Substitutions in a nanobody against ribosomal protein bS16

The target is bS16, a protein of the small ribosomal subunit, from a bacterium of the FCB group.

Target sequence: MAVVIRLRRSGAKKRPFYRIVVAHAAYQPRGQYIESLGYYSPIEPVQLEVDVDRAVSWLNRGAQPSETVRSLLAKTGTLAKWRGEDQTETATEETAVEETAVEETATE

Starting nanobody (VHH) sequence: QLQLVESGGGLVQAGGSLRLSCTASGSLLWMGWFRQGPGKEREFVAVIDGLDGSTYYVDSVKGRFTISRDNAKNTLYLQMNSLKSEDTAVYYCAATLPSRPLEKYWGKGTRVTVSS

Folding the sequences together gives this model.
């Protein structure tokens, strides 16, 4: 059963607030989920918290993040840590894995 | 990328009404209105969620302002009724793309002046 990482809206009549959840792809977006990895609040103040180590663990197990979640994981350094755990300093050249400690900051 | 174009601002007497418009293209995570009054920081006014259409307002405008969206025209509206001098501000349309969830895109702003 495919596993995804997606946003789950909390409180339909409140300020937009989302949990970042691991769930089976076949389940409804507001239904069951396996685990909460954090939260995202897009309106002022913008809030984002991710359990980076747990997120990396699920990524290593093949969990597929949604487009929005992938961007959130990138901003928290989760994708950089995931790539570092999967790559050595001699990693493939087409990835941004040259000796930077974080994702390449040249993305302006 | 995302362009936001506001209109509808102007001078109005207290107790009056204005309707602001903002055009935007594409699917959005949310769209909303912020305002910056004289000598104040920019503050949240209202938002509409791009997924389920739910709305949320700052307390000071509840019951007076209504946010809505016409998806066919890609246009966000703010109907402002019972205006008070405290509502005087530059009003900004703002939105977030699903692909860039931590970036806000801003319009240039439209000035609303409420006179006594």
């Amino acid at each position: 059963m495919a596993v995804v990482i997606r946003l789950r809206r909390s409180g339909a009549k409140k300020r937009p607030f989302y949990r970042i959840v691991v769930a089976h792809a076949a389940y409804q977006p507001r239904g069951q989920y396996i685990e909460s990895l954090g939260y995202y609040s897009p309106i002022e103040p913008v809030q984002l918290e991710v359990d980076v180590d747990r997120a990396v663990s699920w990524l290593n197990r093949g969990a597929q993040p949604s487009e929005t979640v992938r961007s959130l994981l990138a901003k928290t350094g989760t994708l950089a840590k995931w790539r570092g755990e999967d790559q050595t300093e001699t990693a493939t050249e087409e990835t941004a894995v040259e000796e930077t400690a974080v994702e390449e900051t040249a993305t302006e | 990328q995302l362009q936001l174009v506001e209109s509808g601002g102007g001078l109005v007497q207290a107790g009056g009404s204005l309707r602001l418009s903002c055009t935007a293209s594409g699917s959005l995570l949310w769209m909303g209105w912020f305002r910056q009054g004289p000598g104040k920081e920019r503050e949240f006014v209202a938002v509409i969620d791009g997924l389920d259409g739910s709305t949320y307002y700052v307390d000071s405008v509840k019951g007076r302002f209504t946010i809505s969206r016409d998806n066919a025209k890609n246009t966000l509206y703010l109907q402002m009724n019972s205006l008070k001098s405290e509502d005087t501000a530059v009003y900004y349309c703002a939105a977030t793309l699903p692909s860039r969830p931590l970036e806000k895109y801003w319009g240039k702003g439209t000035r609303v002046t409420v006179s006594s």

The site on the target includes a basic stretch (Arg9, Lys14, Arg15), a largely hydrophobic patch (Tyr18, Tyr40, Pro42, Ile43) and a helix face running from Glu67 to Lys75. Numbering is sequential along each chain and follows no antibody scheme. Every structure and effect on binding here is computed by a predictive model, not measured. Each round makes substitutions in the baseline, the best nanobody so far.

1. If Leu29Ser and Pro98Asp go into the starting binder, is the complex more or less stable? Result: Far less stable, by prediction. Binder Leu29 rests against target Tyr40, and Pro98 makes a backbone hydrogen bond to target Thr68. The variant cannot be placed reliably, so its contacts are unknown. Lost hydrophobic contact or an acid near target Glu67 may be responsible.

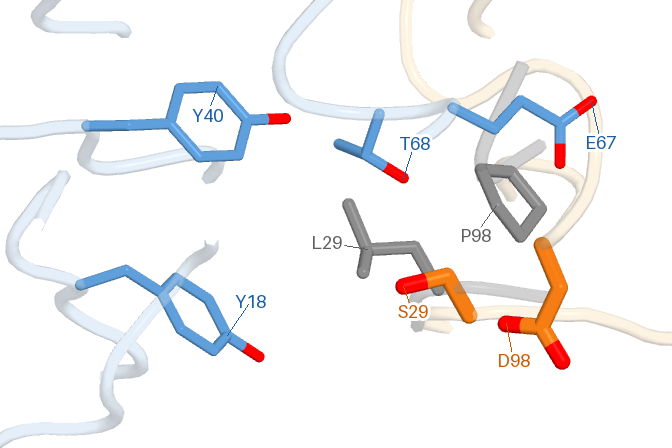
Leu29Ser and Pro98Asp laid onto the earlier pose, with old side chains gray, new ones orange, and target Tyr18, Tyr40, Glu67 and Thr68 blue. These views use one predicted model apiece and draw its polar contacts as dashes; the description keeps to bonds found in a majority of the models.

2. In the model, do Ser54Ala and Lys104Arg tighten or loosen the complex? Result: They tighten it, and both enter the baseline. Binder Lys104 only touches target Glu44, whereas arginine hydrogen-bonds to the backbone of target Pro42 and Ile43, a job that suits its broad guanidinium group. Ala54 touches target Arg9 without serine's hydrogen bond, and binder Tyr56 now bonds to that arginine. Binder Phe44 also gains contact with target Arg15. Neither substitution can be credited alone.

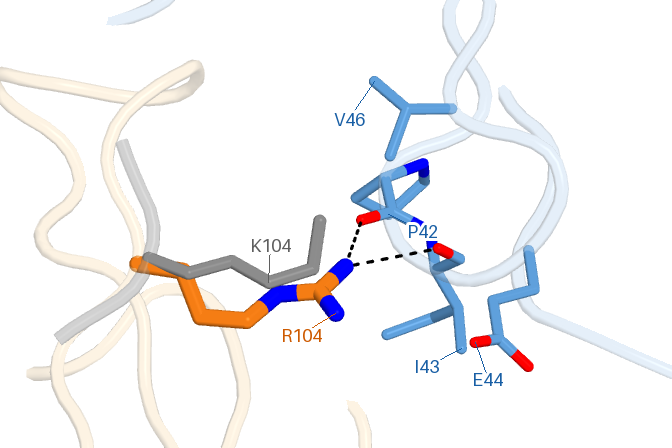
Lys104Arg beside target Pro42, Ile43, Glu44 and Val46.

3. Are Leu29Tyr and Tyr56Trp likely to strengthen binding? Result: No, predicted binding is much weaker. Binder residue 29 leaves target Tyr40 and Thr68 for Leu7 and Tyr18. Trp56 stays on the basic stretch but trades the hydrogen bond to target Arg9 for one to the Arg15 backbone. Binder Phe44 and Asp52 lose packing against target Arg15 and Arg9, respectively, suggesting that the larger rings disturb the surrounding fit.

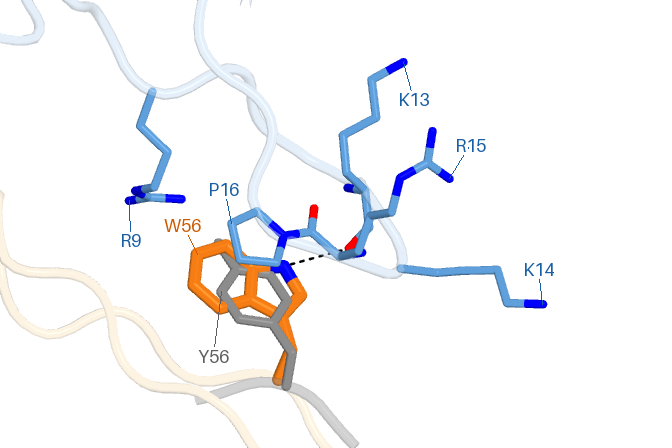
Tyr56Trp with target Arg9 and Lys13 through Pro16.

4. With Ala54Val and Tyr56Ile, is the complex more or less stable? Result: Much less stable in the model. Binder Val54 still touches target Arg9, but Ile56 loses tyrosine's hydrogen bond to that residue and its contact with target Lys13. Binder Asp52 also stops packing against Arg9. A short, branched side chain probably covers the basic stretch less well than a flat ring.

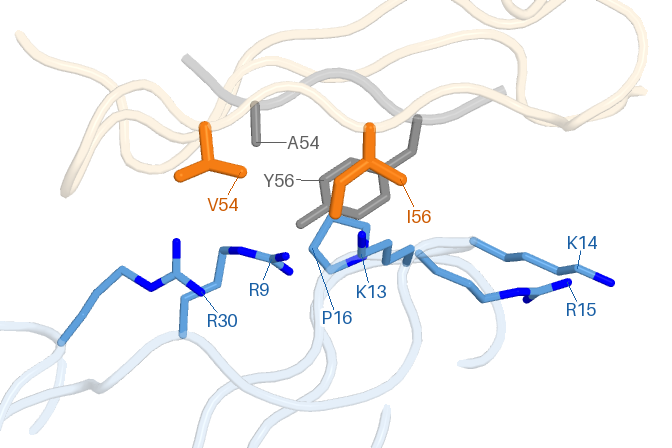
Tyr56Ile and Ala54Val with target Arg9, Lys13 through Pro16, and Arg30.

5. Do Asp49Asn, Ser99Tyr and Arg104Lys tighten or loosen the modelled complex? Result: They loosen it greatly. In the baseline, binder Asp49 forms a salt bridge with target Arg9 and a hydrogen bond with Tyr18, Ser99 lies against the target helix, and Arg104 bonds to the target backbone. The variant has no dependable binding arrangement. It removes an acid, adds bulk and undoes an earlier substitution all at once, so the cause is unclear.

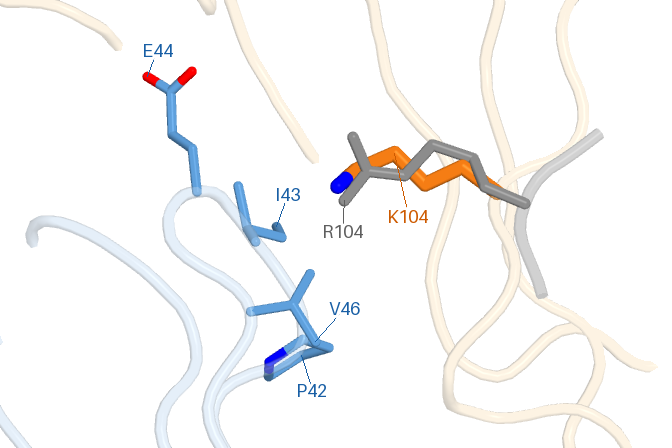
Arg104Lys near target Pro42, Ile43, Glu44 and Val46.

6. Are Tyr56Phe and Leu102Asp likely to strengthen binding? Result: No, they are predicted to weaken it sharply. Binder Phe56 keeps the ring's contacts but cannot hydrogen-bond to target Arg9. Asp102 gains a salt bridge with target Lys75 while giving up leucine's contacts with target Tyr40 and Leu72. A charge pair is plausibly poor payment for that hydrophobic packing, though the missing hydroxyl may also matter.

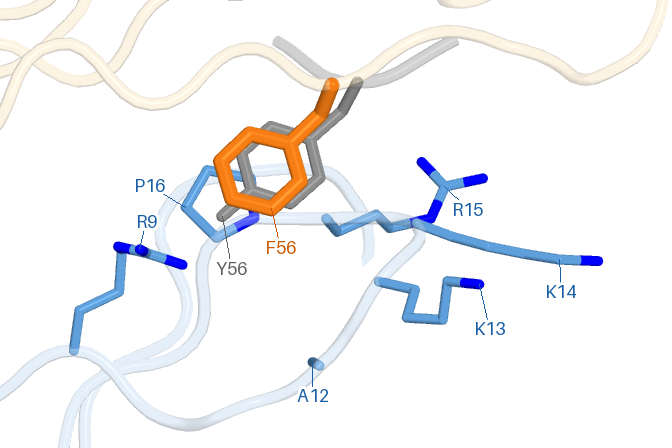
Tyr56Phe with target Arg9 and Ala12 through Pro16.

7. If the binder takes Asp52Gln, Pro98Leu and Ser99Lys, is the complex more or less stable? Result: Less stable, as computed. Binder Asp52 has a salt bridge with target Arg9, which Gln52 only grazes. Binder Asp49 and Tyr56 also lose their polar links to that arginine. Leu98 and Lys99 preserve the backbone hydrogen bonds to target Thr68 and Ser71, so the visible losses centre on Arg9.

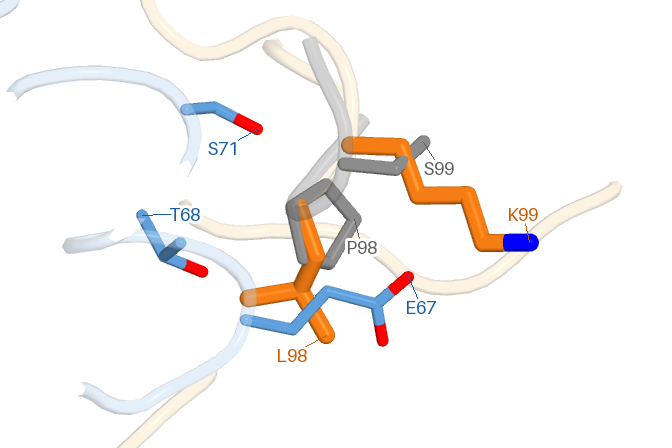
Ser99Lys and Pro98Leu beside target Glu67, Thr68 and Ser71.

8. In the model, do Asp52Tyr, Ala54Ser and Thr96Ala tighten or loosen the complex? Result: They tighten it, and all three join the baseline. Binder Tyr52 lies against target Arg9, Tyr18 and Arg30 and hydrogen-bonds to the Leu7 backbone. The restored Ser54 bonds to target Arg9, while residue 96 has no lasting target contact before or after. Arg9 loses its salt bridges to binder residues 49 and 52 and its bond to Tyr56. Similar losses occur in round 7, but here broader packing and new hydrogen bonds may outweigh them.

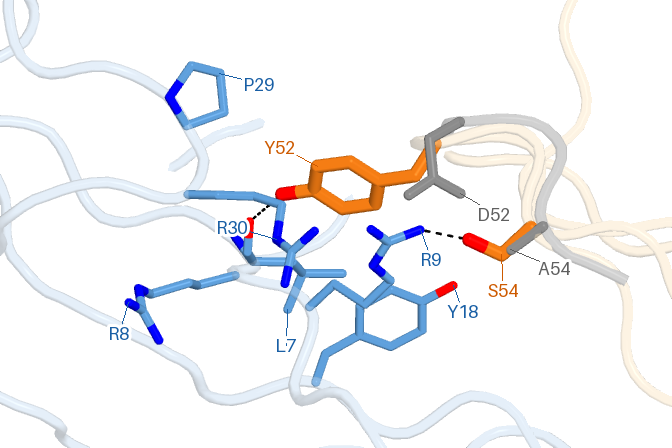
Asp52Tyr and Ala54Ser among target Leu7, Arg9, Tyr18 and Arg30.

9. Are Pro98Leu and Tyr105Phe likely to strengthen binding? Result: No, the predicted effect is about neutral, and the baseline stays. Binder Leu98 keeps the hydrogen bond to target Thr68, which runs through the backbone and so need not depend on the side chain. Neither ring at binder position 105 steadily touches the target.

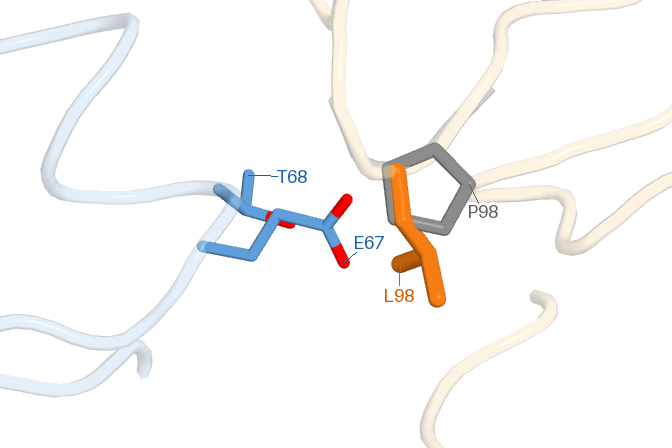
Pro98Leu next to target Glu67 and Thr68.

10. With Gly50Leu, Arg100Lys and Tyr105Phe, is the complex more or less stable? Result: About equally stable in the model, so none is kept. Binder positions 50 and 105 make no consistent target contact, and either residue at 100 only brushes target Ser71. Shifts elsewhere may cancel out: binder Arg104, for example, loses a salt bridge with target Glu44 but gains a bond to the Ile43 backbone.

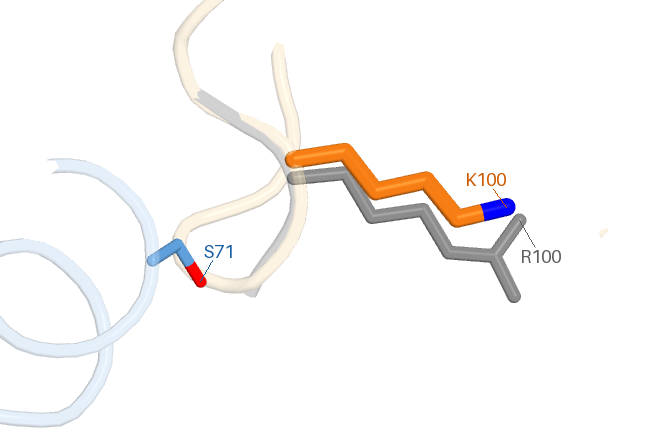
Arg100Lys near target Ser71.

11. Do Tyr52Trp, Tyr56Met and Pro98Arg tighten or loosen the modelled complex? Result: They loosen it greatly. Binder Trp52 spreads onto target Arg8 and Pro29 but lacks the hydrogen bond to Leu7. Met56 abandons target Lys13 through Pro16 for Phe17, and binder Phe44 and Val47 lose contacts with the same loop. Arg98 keeps the backbone bond to target Thr68. Slipping off the basic loop is a plausible cause.

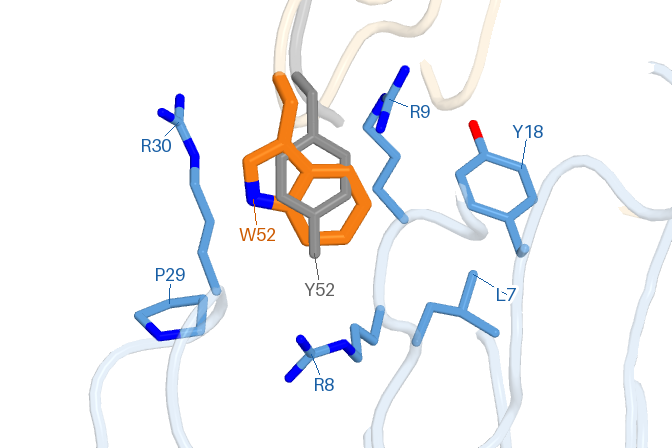
Tyr52Trp among target Leu7, Arg8, Arg9, Tyr18, Pro29 and Arg30.

12. Are Leu29Met and Ser99Lys likely to strengthen binding? Result: No, they are expected to weaken it. Binder Met29 keeps target Thr68 but leaves Tyr40 for Leu7 and Tyr18, much as tyrosine does in round 3. Lys99 retains serine's helix contacts, while binder Arg104 loses its salt bridge to target Glu44. Leucine's fit against Tyr40 may matter, although Lys99 also appears in round 7 and could share the blame.

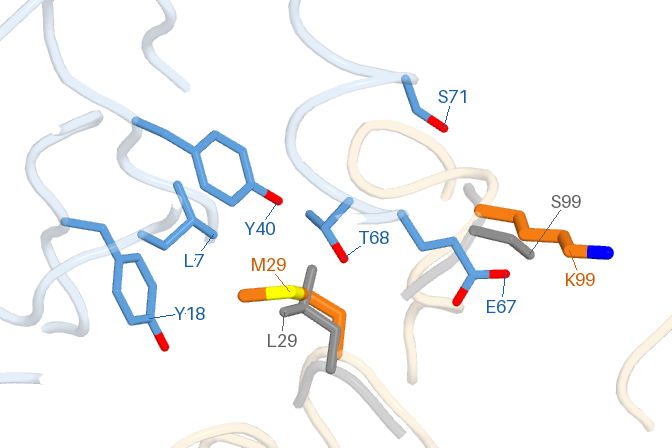
Leu29Met and Ser99Lys with target Leu7, Tyr18, Tyr40, Glu67, Thr68 and Ser71.

13. If Ser54Trp and Pro101Asp go in, is the complex more or less stable? Result: Far less stable, by prediction. Binder Ser54 hydrogen-bonds to target Arg9, while Pro101 nestles against target Thr68, Ser71 and Leu72 and makes a backbone hydrogen bond to Tyr40. The model finds no trustworthy placement for the variant. Tryptophan may crowd the arginine, and aspartate may bury a charge where a compact, nonpolar ring fits.

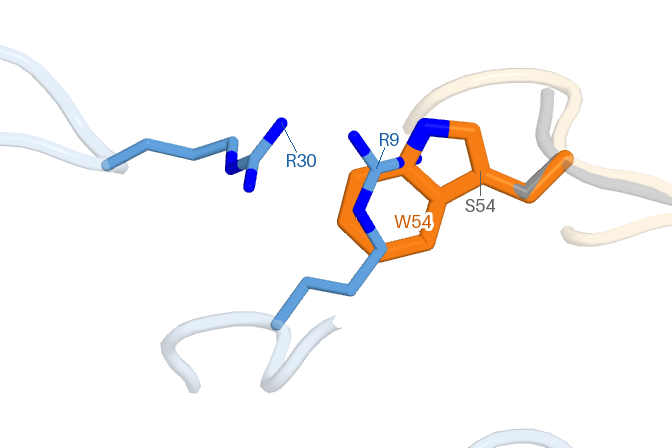
Ser54Trp laid onto the earlier pose, near target Arg9 and Arg30.

14. In the model, do Tyr52Ile and Tyr56Gln tighten or loosen the complex? Result: They loosen it by a wide margin. Binder Ile52 still touches target Arg9 and Arg30 but loses Tyr18 and the bond to Leu7. Gln56 bonds to the backbone of target Ala12 and keeps Pro16, yet releases Lys13 through Arg15. Binder Asp49 regains its salt bridge with target Arg9 as binder Asp59 loses one with target Lys14. The missing aromatic surfaces are a likely explanation.

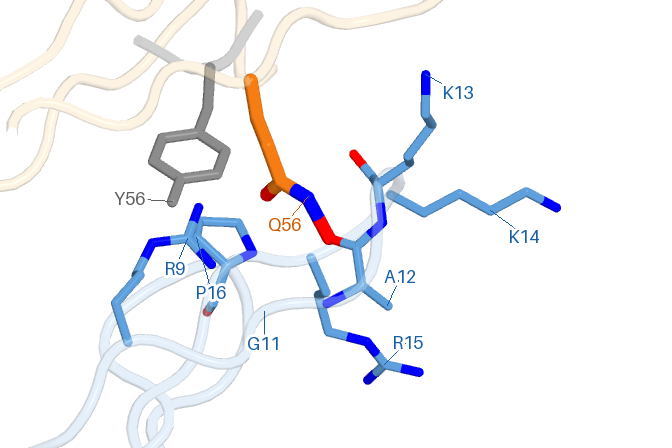
Tyr56Gln with target Arg9 and Gly11 through Pro16.

15. Are Trp30Leu and Ser99Tyr likely to strengthen binding? Result: No, computed binding is far weaker. Binder Trp30 covers target Pro42 and Ile43, but the smaller leucine reaches only Pro42. Binder Phe34 also loses Ile43, and Arg104 loses its salt bridge with target Glu44. Tyr99 keeps serine's contacts, which points to poorer coverage of the hydrophobic patch without excluding a cost from tyrosine's bulk.

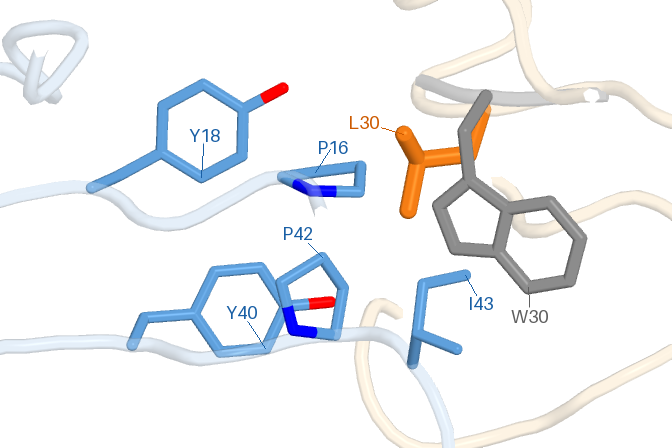
Trp30Leu with target Pro16, Tyr18, Tyr40, Pro42 and Ile43.

16. With Gly50Leu and Pro98Leu, is the complex more or less stable? Result: More stable in the model, and both enter the baseline. Binder Leu50 has no steady hold on the target, and Leu98 keeps the backbone bond to target Thr68. Binder Phe34 and Leu51 lose contact with target Ile43 and Tyr18, respectively. These contacts do not explain the gain, and each substitution is part of a neutral variant in round 9 or 10.

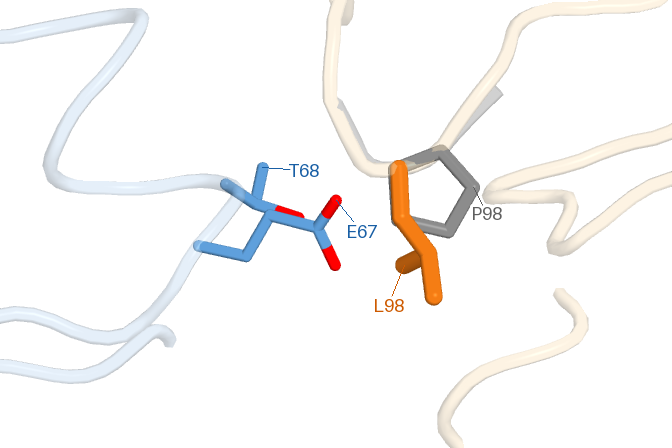
Pro98Leu alongside target Glu67 and Thr68.

The best design overall comes from round 16. It differs from the start by Gly50Leu, Asp52Tyr, Thr96Ala, Pro98Leu and Lys104Arg, with position 54 back at serine. Its predicted binding is far better than the starting design's, and its interface is modelled with confidence.

Final sequence: QLQLVESGGGLVQAGGSLRLSCTASGSLLWMGWFRQGPGKEREFVAVIDLLYGSTYYVDSVKGRFTISRDNAKNTLYLQMNSLKSEDTAVYYCAAALLSRPLERYWGKGTRVTVSS

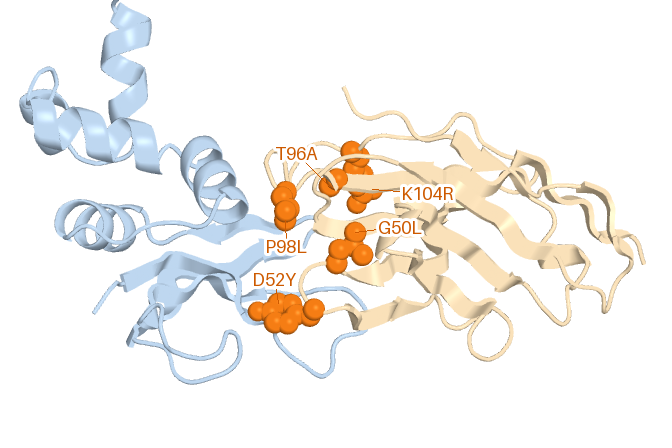
The whole final complex, with the target pale blue, the binder pale orange and side chains that differ from the start as orange spheres.

What does this target want from a binder? Around the target's basic stretch, the predictions favor tyrosines at binder positions 52 and 56. The first lies against target Arg9 and bonds to the Leu7 backbone, and the second covers Lys13 through Pro16. Small polar binder residues support them: Ser54 bonds to target Arg9, Asp49 to Tyr18, and Asp59 pairs with Lys14.

On the hydrophobic patch and helix, the predictions favor closely fitting nonpolar side chains. Binder Leu29, Pro101 and Leu102 gather around target Tyr40, while binder Trp30, Phe44 and Val47 meet target Ile43. Arginine at binder position 104 reaches both the target backbone and Glu44. Binder positions 98 and 99 hold the helix through backbone hydrogen bonds that survive several side-chain changes.

Every round combines substitutions, so warnings about single positions are inferences. The predictions disfavor variants that replace binder Leu29 or Tyr56, shrink Trp30, put acids at 101 or 102, or add bulk at 54 or 99. They tend to favor keeping broad packing over trading it for a salt bridge.